# Fitting a nanobody to the strand surface of an Immunity 53 family protein

This site on an Immunity 53 family protein from Fibrella posed a mixed chemical problem: its strands carried aromatic and aliphatic side chains among acidic ones, with polar loops alongside. A binder had to cover the greasy parts without stranding the polar groups.

Target sequence, possibly one domain of the protein: MNELQSTLQWISDWFKVNCDGDWEHENQIMIQTISNPGWLLTVDLSDTTLENIEREETFDNSETDWYFYTISEKKFTGSGDLSKLPSLLYAFQENALLSQE

Starting nanobody (VHH): QVQLQESGGGLVQAGGSLRLSCAASGSDGTIYEMGWYRQAPGKLRELVAAIFSNGLKIYADSVKGRFTISRDNAKNTVYLQMNSLKAEDTAVYYCNALDLGPTSVDDYWGQGTQVTVSS

Modelled complex:
């Protein structure tokens, strides 16, 4: 399984661990394109181990080579250029793994 | 519903300056991104500049150093300061806003304002 496939499986498993019969009806992972053009990734973090994390990371090199994310107010919100969806997914996973330590 | 009202377009000589404004109304929350796009006749609409709610700014390479985007979050208003204008900057400029909701992202566009740069 390649790195991206493993990350997608990990994200699936992470979501499943947080399911309790109610949580999954009020909390989502959302992937959408945005007009820049680019990607938007959001992950609701309420009642997870990540809910109290405050973090921001920015990479801004050019119109076509940028991404950033913010974890705040119980939400991961990240955007990047069209090549950055894997980077956003990896950033979410990395933060979730670090919170387990 | 978010409504966008653009102002500040017009005719200007090359080397001159213009300042565009776009006010967003009708949002109950935080607008995640506001930006400016432009379309010249016979060309595709292209990004000019965008500013995200965290303050990150992105610019088209063709306008870096000449254009500055800024945002007044209290007024939900975005500005584009356009300096050292060139004939190539002639286009209709469209304001854009991304309203981040709990289950969807809603994208709003202004009607456009004409910028014409004469040589």
């Amino acid at each position: 399984m390649n790195e991206l496939q493993s990350t997608l499986q990990w994200i699936s498993d992470w979501f499943k661990v947080n399911c309790d019969g109610d949580w999954e009806h009020e909390n989502q992972i959302m992937i959408q394109t945005i007009s820049n053009p680019g990607w938007l990734l959001t992950v609701d973090l309420s009642d997870t181990t990540l809910e109290n994390i405050e973090r921001e990371e920015t990479f801004d090199n050019s119109e076509t080579d940028w991404y950033f994310y913010t974890i705040s107010e119980k939400k991961f919100t990240g955007s990047g250029d069209l090549s950055k969806l894997p980077s956003l997914l990896y950033a979410f996973q990395e933060n979730a793994l670090l919170s387990q330590e | 519903q978010v409504q966008l009202q653009e102002s500040g377009g017009g005719l200007v000589q090359a080397g001159g300056s213009l300042r565009l404004s776009c006010a967003a109304s009708g949002s109950d929350g935080t607008i995640y991104e506001m930006g400016w796009y432009r379309q010249a006749p016979g060309k595709l609409r292209e990004l000019v500049a965008a500013i995200f709610s965290n303050g990150l700014k992105i610019y088209a390479d063709s306008v870096k150093g000449r254009f500055t985007i800024s945002r007044d979050n209290a007024k939900n208003t975005v500005y584009l300061q356009m300096n050292s204008l060139k004939a190539e900057d002639t286009a209709v400029y469209y304001c854009n806003a991304l309203d981040l909701g709990p289950t969807s992202v809603d994208d709003y566009w202004g009607q456009g304002t004409q910028v014409t740069v004469s040589s």

All structures and binding effects here were computed, and none was measured. Numbering runs sequentially along each chain, without an antibody scheme. Residues belong to the nanobody unless marked as the target's. Each mutant was made from, and compared with, the best design so far.

## CDR2 and the target's aromatic patch

Binding under I58L was predicted to improve. Both isoleucine and leucine packed against target N36 and W66, so the contacts did not explain the gain, though moving the branch point may have eased the fit. L58 was carried forward.

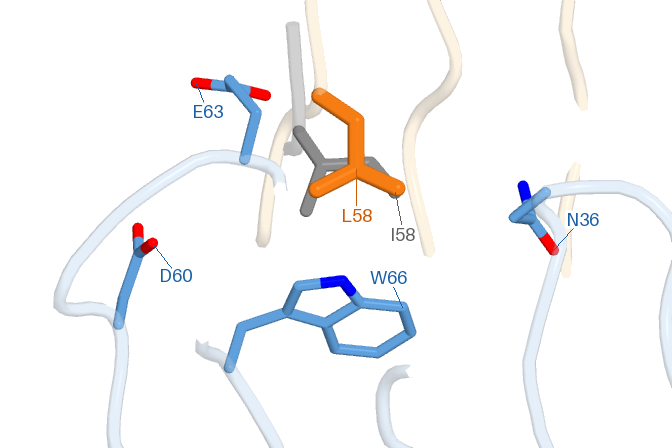
I58L near target N36, D60, E63 and W66, with the old side chain gray, the new one orange and target residues blue. Here and below, any dashes link polar atoms that lie close in one sampled model; the description keeps to bonds found in a majority of the models.

The computed verdict on L58D was strongly detrimental. Leucine had rested on target N36 and W66, whereas the mutant could not be placed reliably on the target. A short carboxylate probably suited neither the tryptophan ring nor the nearby acids, target D60 and E63. Leucine stayed.

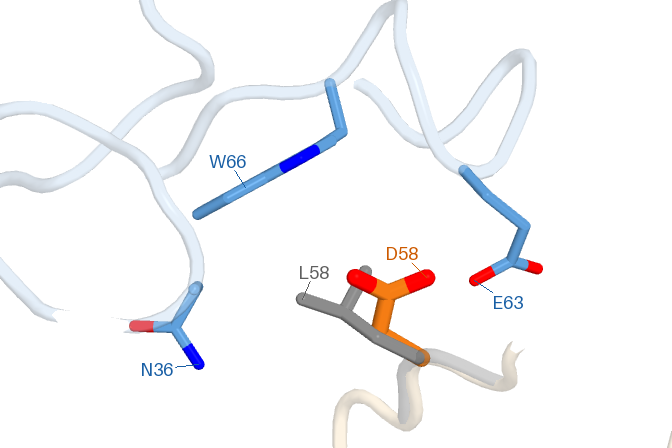
L58D laid onto the earlier design's pose, beside target N36, E63 and W66.

L56F raised predicted affinity. In CDR2, leucine had touched target D60 and W66; phenylalanine held both and also reached target T58 and F68. The broad, flat ring plausibly covered this patch more completely. Elsewhere, framework Y37 gained a hydrogen bond to target N36. F56 joined the best design so far.

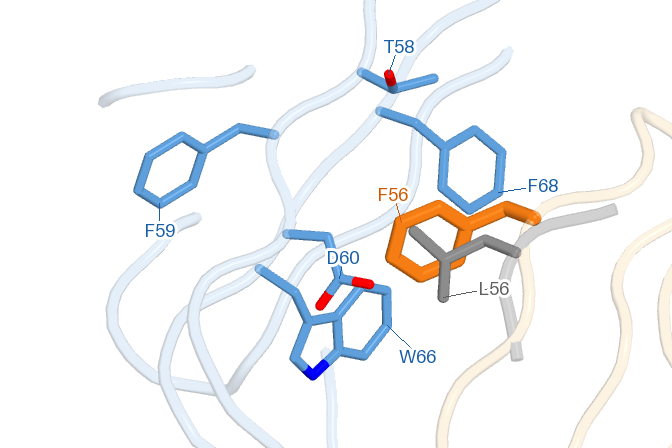
L56F among target T58, F59, D60, W66 and F68.

Y32S+L58F greatly reduced predicted binding and left no trustworthy model of the complex. Y32, in CDR1, had lain against target L40, F68, T77 and S79, hydrogen bonding to the last, while L58 had touched target E63 and W66. Losing the tyrosine ring or crowding position 58 could each have been responsible. Neither mutation was kept.

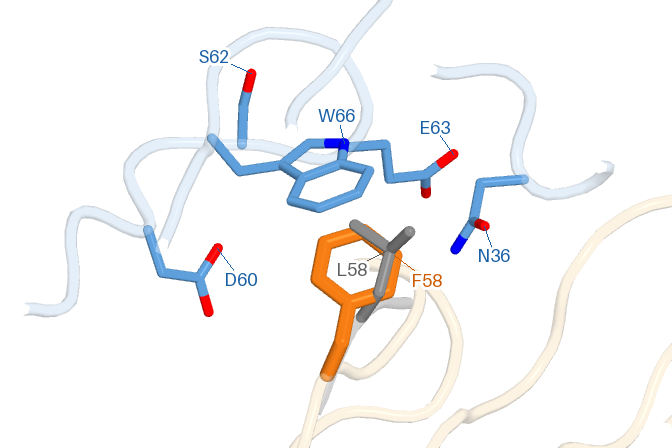
The L58F half of the pair, with target N36, D60, S62, E63 and W66.

## CDR3 beside target Q32

V105P was flagged as a possible no-op for affinity. Valine had packed on target Q32 and L40 and made a backbone hydrogen bond to that glutamine. Proline, which has no backbone NH, lost the bond and packed on target M30 and Q32. Either the new packing compensated or the bond was worth little. Valine remained.

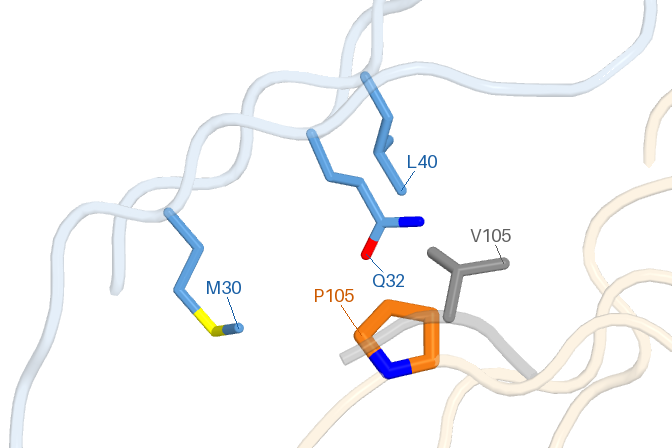
V105P next to target M30, Q32 and L40.

## CDR2 around target F68, and CDR3 at target S35

Incorporating F56V cut predicted affinity sharply. Of the ring's partners, target T58, D60, W66 and F68, valine retained only F68, and nearby F52 lost contact with target I34. Being hydrophobic was apparently insufficient without the reach to span the patch. F56 stayed.

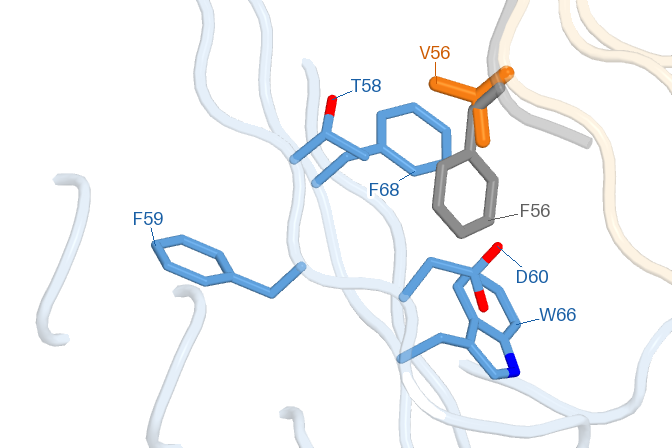
F56V facing target T58, F59, D60, W66 and F68.

Modelled binding under N54S+T103I was preserved. In CDR2, serine kept asparagine's packing on target F68 but lost its hydrogen bond to target E56. In CDR3, threonine had only grazed target Q28 and M30, and isoleucine made no lasting contact. Unless the two effects cancelled, that hydrogen bond contributed little. The pair was not adopted.

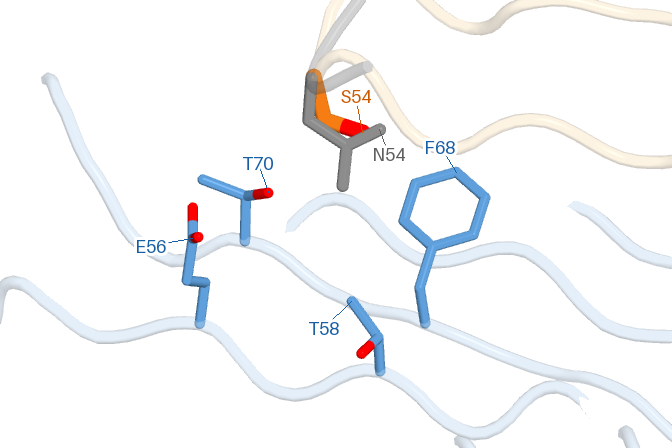
N54S, from the double mutant, near target E56, T58, F68 and T70.

For N54I+D107Y, the computed verdict was beneficial. Isoleucine gave up the hydrogen bond to target E56 while staying on target F68. In CDR3, aspartate had only hydrogen bonded to target S35; tyrosine packed on target I34 and S35 and bonded to the serine's backbone. Framework L47 also gained contact with target N36. More nonpolar coverage may have helped, but the gain could not be assigned to either mutation alone. Both were carried forward.

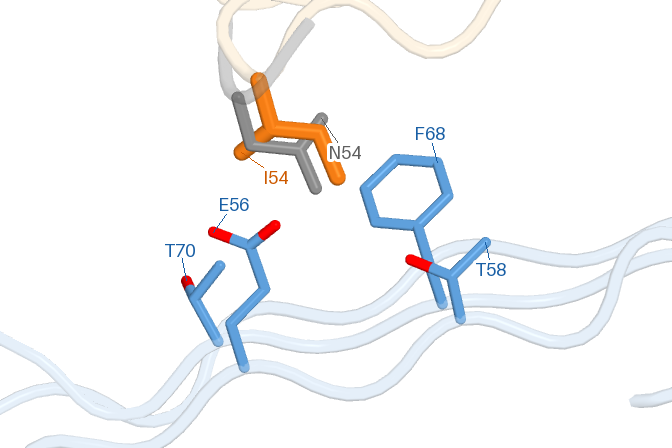
N54I, from the double mutant, with target E56, T58, F68 and T70.

L58Q left predicted affinity about unchanged. Glutamine kept leucine's packing on target N36 and W66 and added hydrogen bonds to target N36 and the backbone of target E63, while Y37 lost its bond to the backbone of target S35. The new bonds may merely have repaid that loss and the cost of shedding water. Unlike aspartate, this longer, neutral polar residue was tolerated, but L58 was retained.

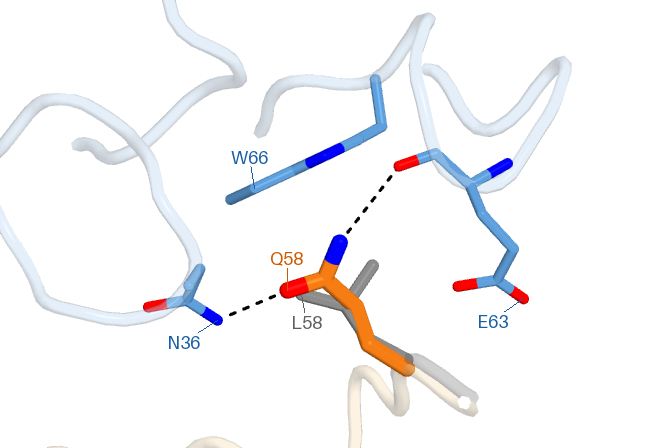
L58Q between target N36, E63 and W66.

I54R+L100Y reduced predicted binding severely. Arginine traded packing on target F68 for a salt bridge with target E56. In CDR3, L100 had merely brushed target L40 and T77, whereas tyrosine packed on target M30, L40 and T42 and hydrogen bonded to that threonine. Target E63, meanwhile, lost its backbone hydrogen bond with Y59 and its salt bridge with K64, and lay close to the like-charged D61. The new contacts may have come at the expense of overall fit, with either mutation to blame. Both were dropped.

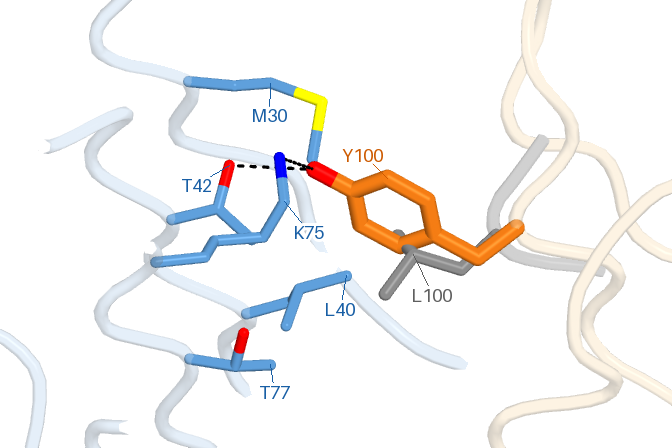
L100Y, from the double mutant, among target M30, L40, T42, K75 and T77.

Y107E was flagged for a possible affinity loss. Glutamate hydrogen bonded to target S35, but lacked tyrosine's packing on target I34 and S35 and its bond to the backbone there. A polar contact alone seemed a poor substitute for the ring, and Y107 stayed.

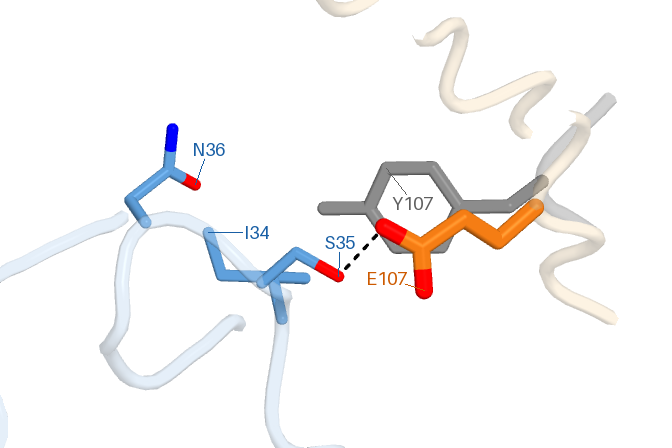
Y107E beside target I34, S35 and N36.

Incorporating F56N brought a large drop in predicted affinity. Like valine, asparagine touched only target F68, abandoning target T58, D60 and W66. The Y59 and K64 links to target E63 also disappeared. Similar results from a polar and a nonpolar replacement suggested that size and shape mattered here. Phenylalanine was kept.

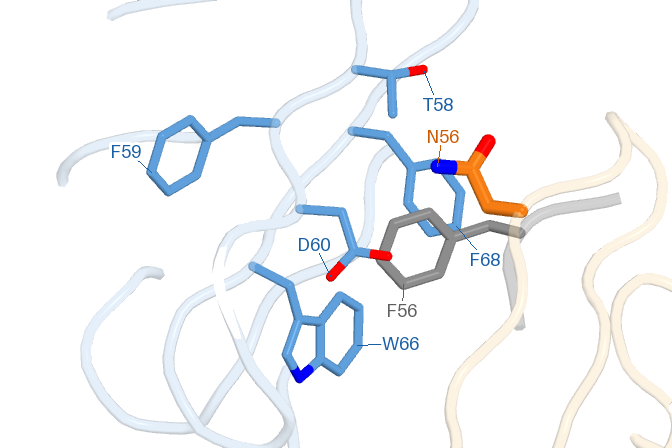
F56N against target T58, F59, D60, W66 and F68.

## CDR3 along target I34, S35 and L40

Predicted binding under Y107F was impaired. The ring still packed on target I34, but both the packing on target S35 and the hydrogen bond to its backbone were gone. Since only a hydroxyl had been removed, that group probably helped anchor the ring. Tyrosine remained.

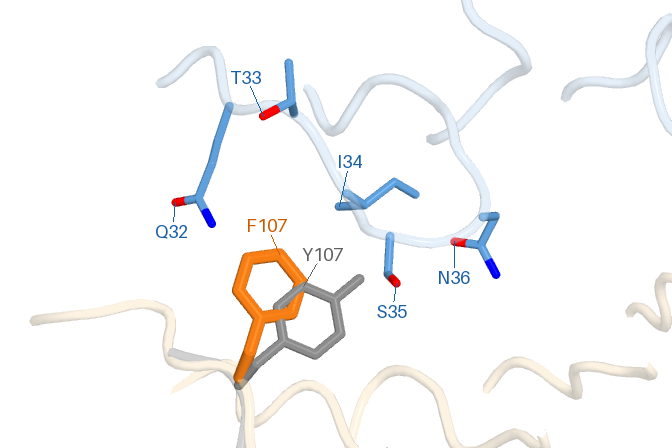
Y107F alongside target Q32, T33, I34, S35 and N36.

The modelled effect of L98N was detrimental. Leucine had made only glancing contact with target Q32, I34 and L40, while asparagine hydrogen bonded to target S35 and its backbone. Elsewhere, Y32 lost its packing on target S79. An amide may have been costly in these largely greasy surroundings, even with bonding partners available. L98 stayed.

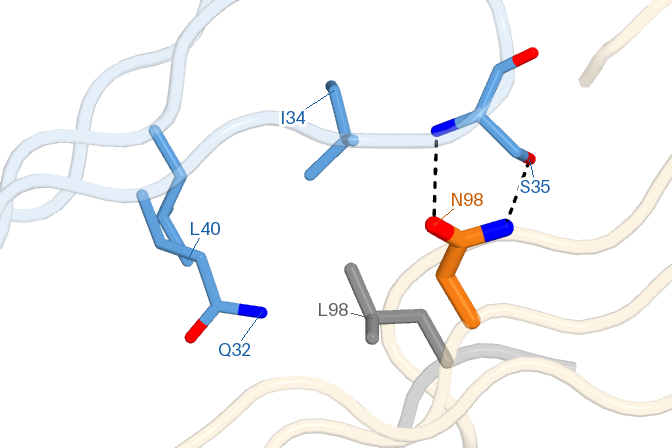
L98N near target Q32, I34, S35 and L40.

Y107V lowered predicted affinity. Where tyrosine had packed and hydrogen bonded at target I34 and S35, valine made no persistent contact and was presumably too short. Together with glutamate and phenylalanine, this suggested that the position used both ring and hydroxyl. The mutation was discarded.

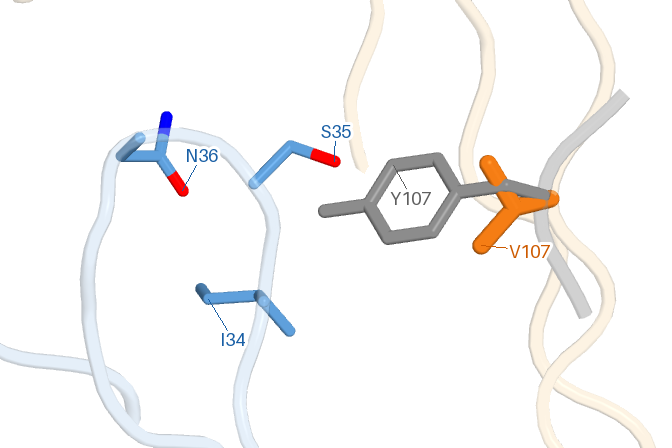
Y107V opposite target I34, S35 and N36.

## The CDR2 and CDR3 flanks

I54L+L100I reduced predicted binding. L54 touched target E56 and T70 as well as target F68, which had been isoleucine's only partner. Position 100 still just skimmed target L40 and T77, now with target K75 too. These contacts did not account for the loss, and neither mutation was tested alone. I54 and L100 stayed.

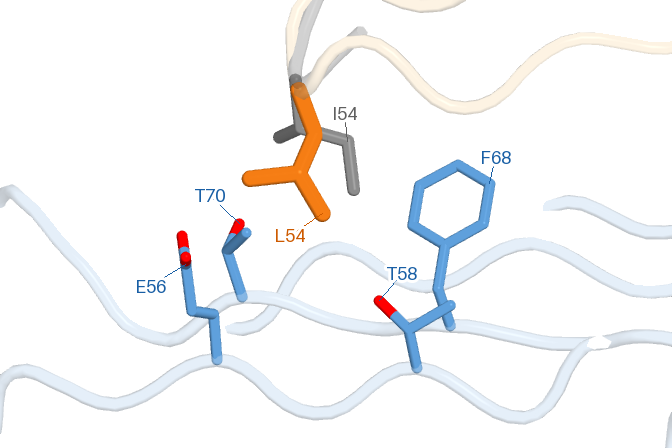
I54L, from the double mutant, with target E56, T58, F68 and T70.

## What this target wants from a binder

The best design overall carried N54I+L56F+I58L+D107Y. Its interface was modelled with confidence, and its predicted binding was far better than that of the starting nanobody.

Final sequence: QVQLQESGGGLVQAGGSLRLSCAASGSDGTIYEMGWYRQAPGKLRELVAAIFSIGFKLYADSVKGRFTISRDNAKNTVYLQMNSLKAEDTAVYYCNALDLGPTSVDYYWGQGTQVTVSS

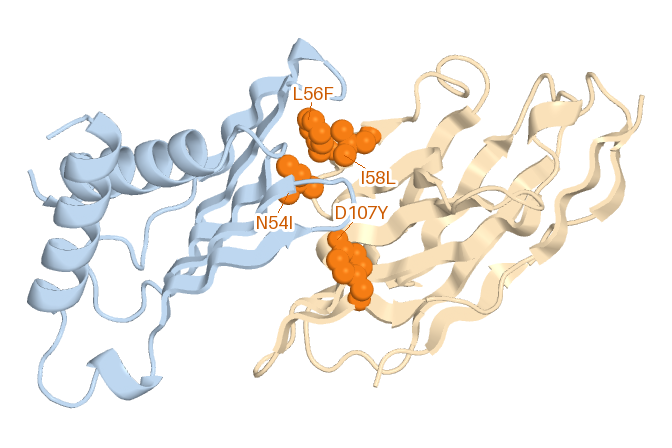
The final complex, with the target pale blue, the nanobody pale orange and side chains that differ from the start as orange spheres.

The predictions favored broad coverage of target W66 and F68 by CDR2. Position 56 did best with a large aromatic ring, and position 58 with leucine or the uncharged glutamine. At target I34 and S35, they favored tyrosine at 107, supplying both packing and a hydrogen bond, with leucine preferred over asparagine at 98. Position 105 accepted valine or proline.

Y32, F52 and I54 also packed on the target, while E33, Y37, Y59 and K64 made polar links to its loops. None of these was mutated alone, so their individual requirements remained uncertain.

The predictions argued against small residues at 56, aspartate at 58, and giving up the ring or hydroxyl at 107. They also gave no support to adding polar contacts for their own sake: mutants with new hydrogen bonds at 58 or 98, or a new salt bridge at 54, did no better than the designs they came from.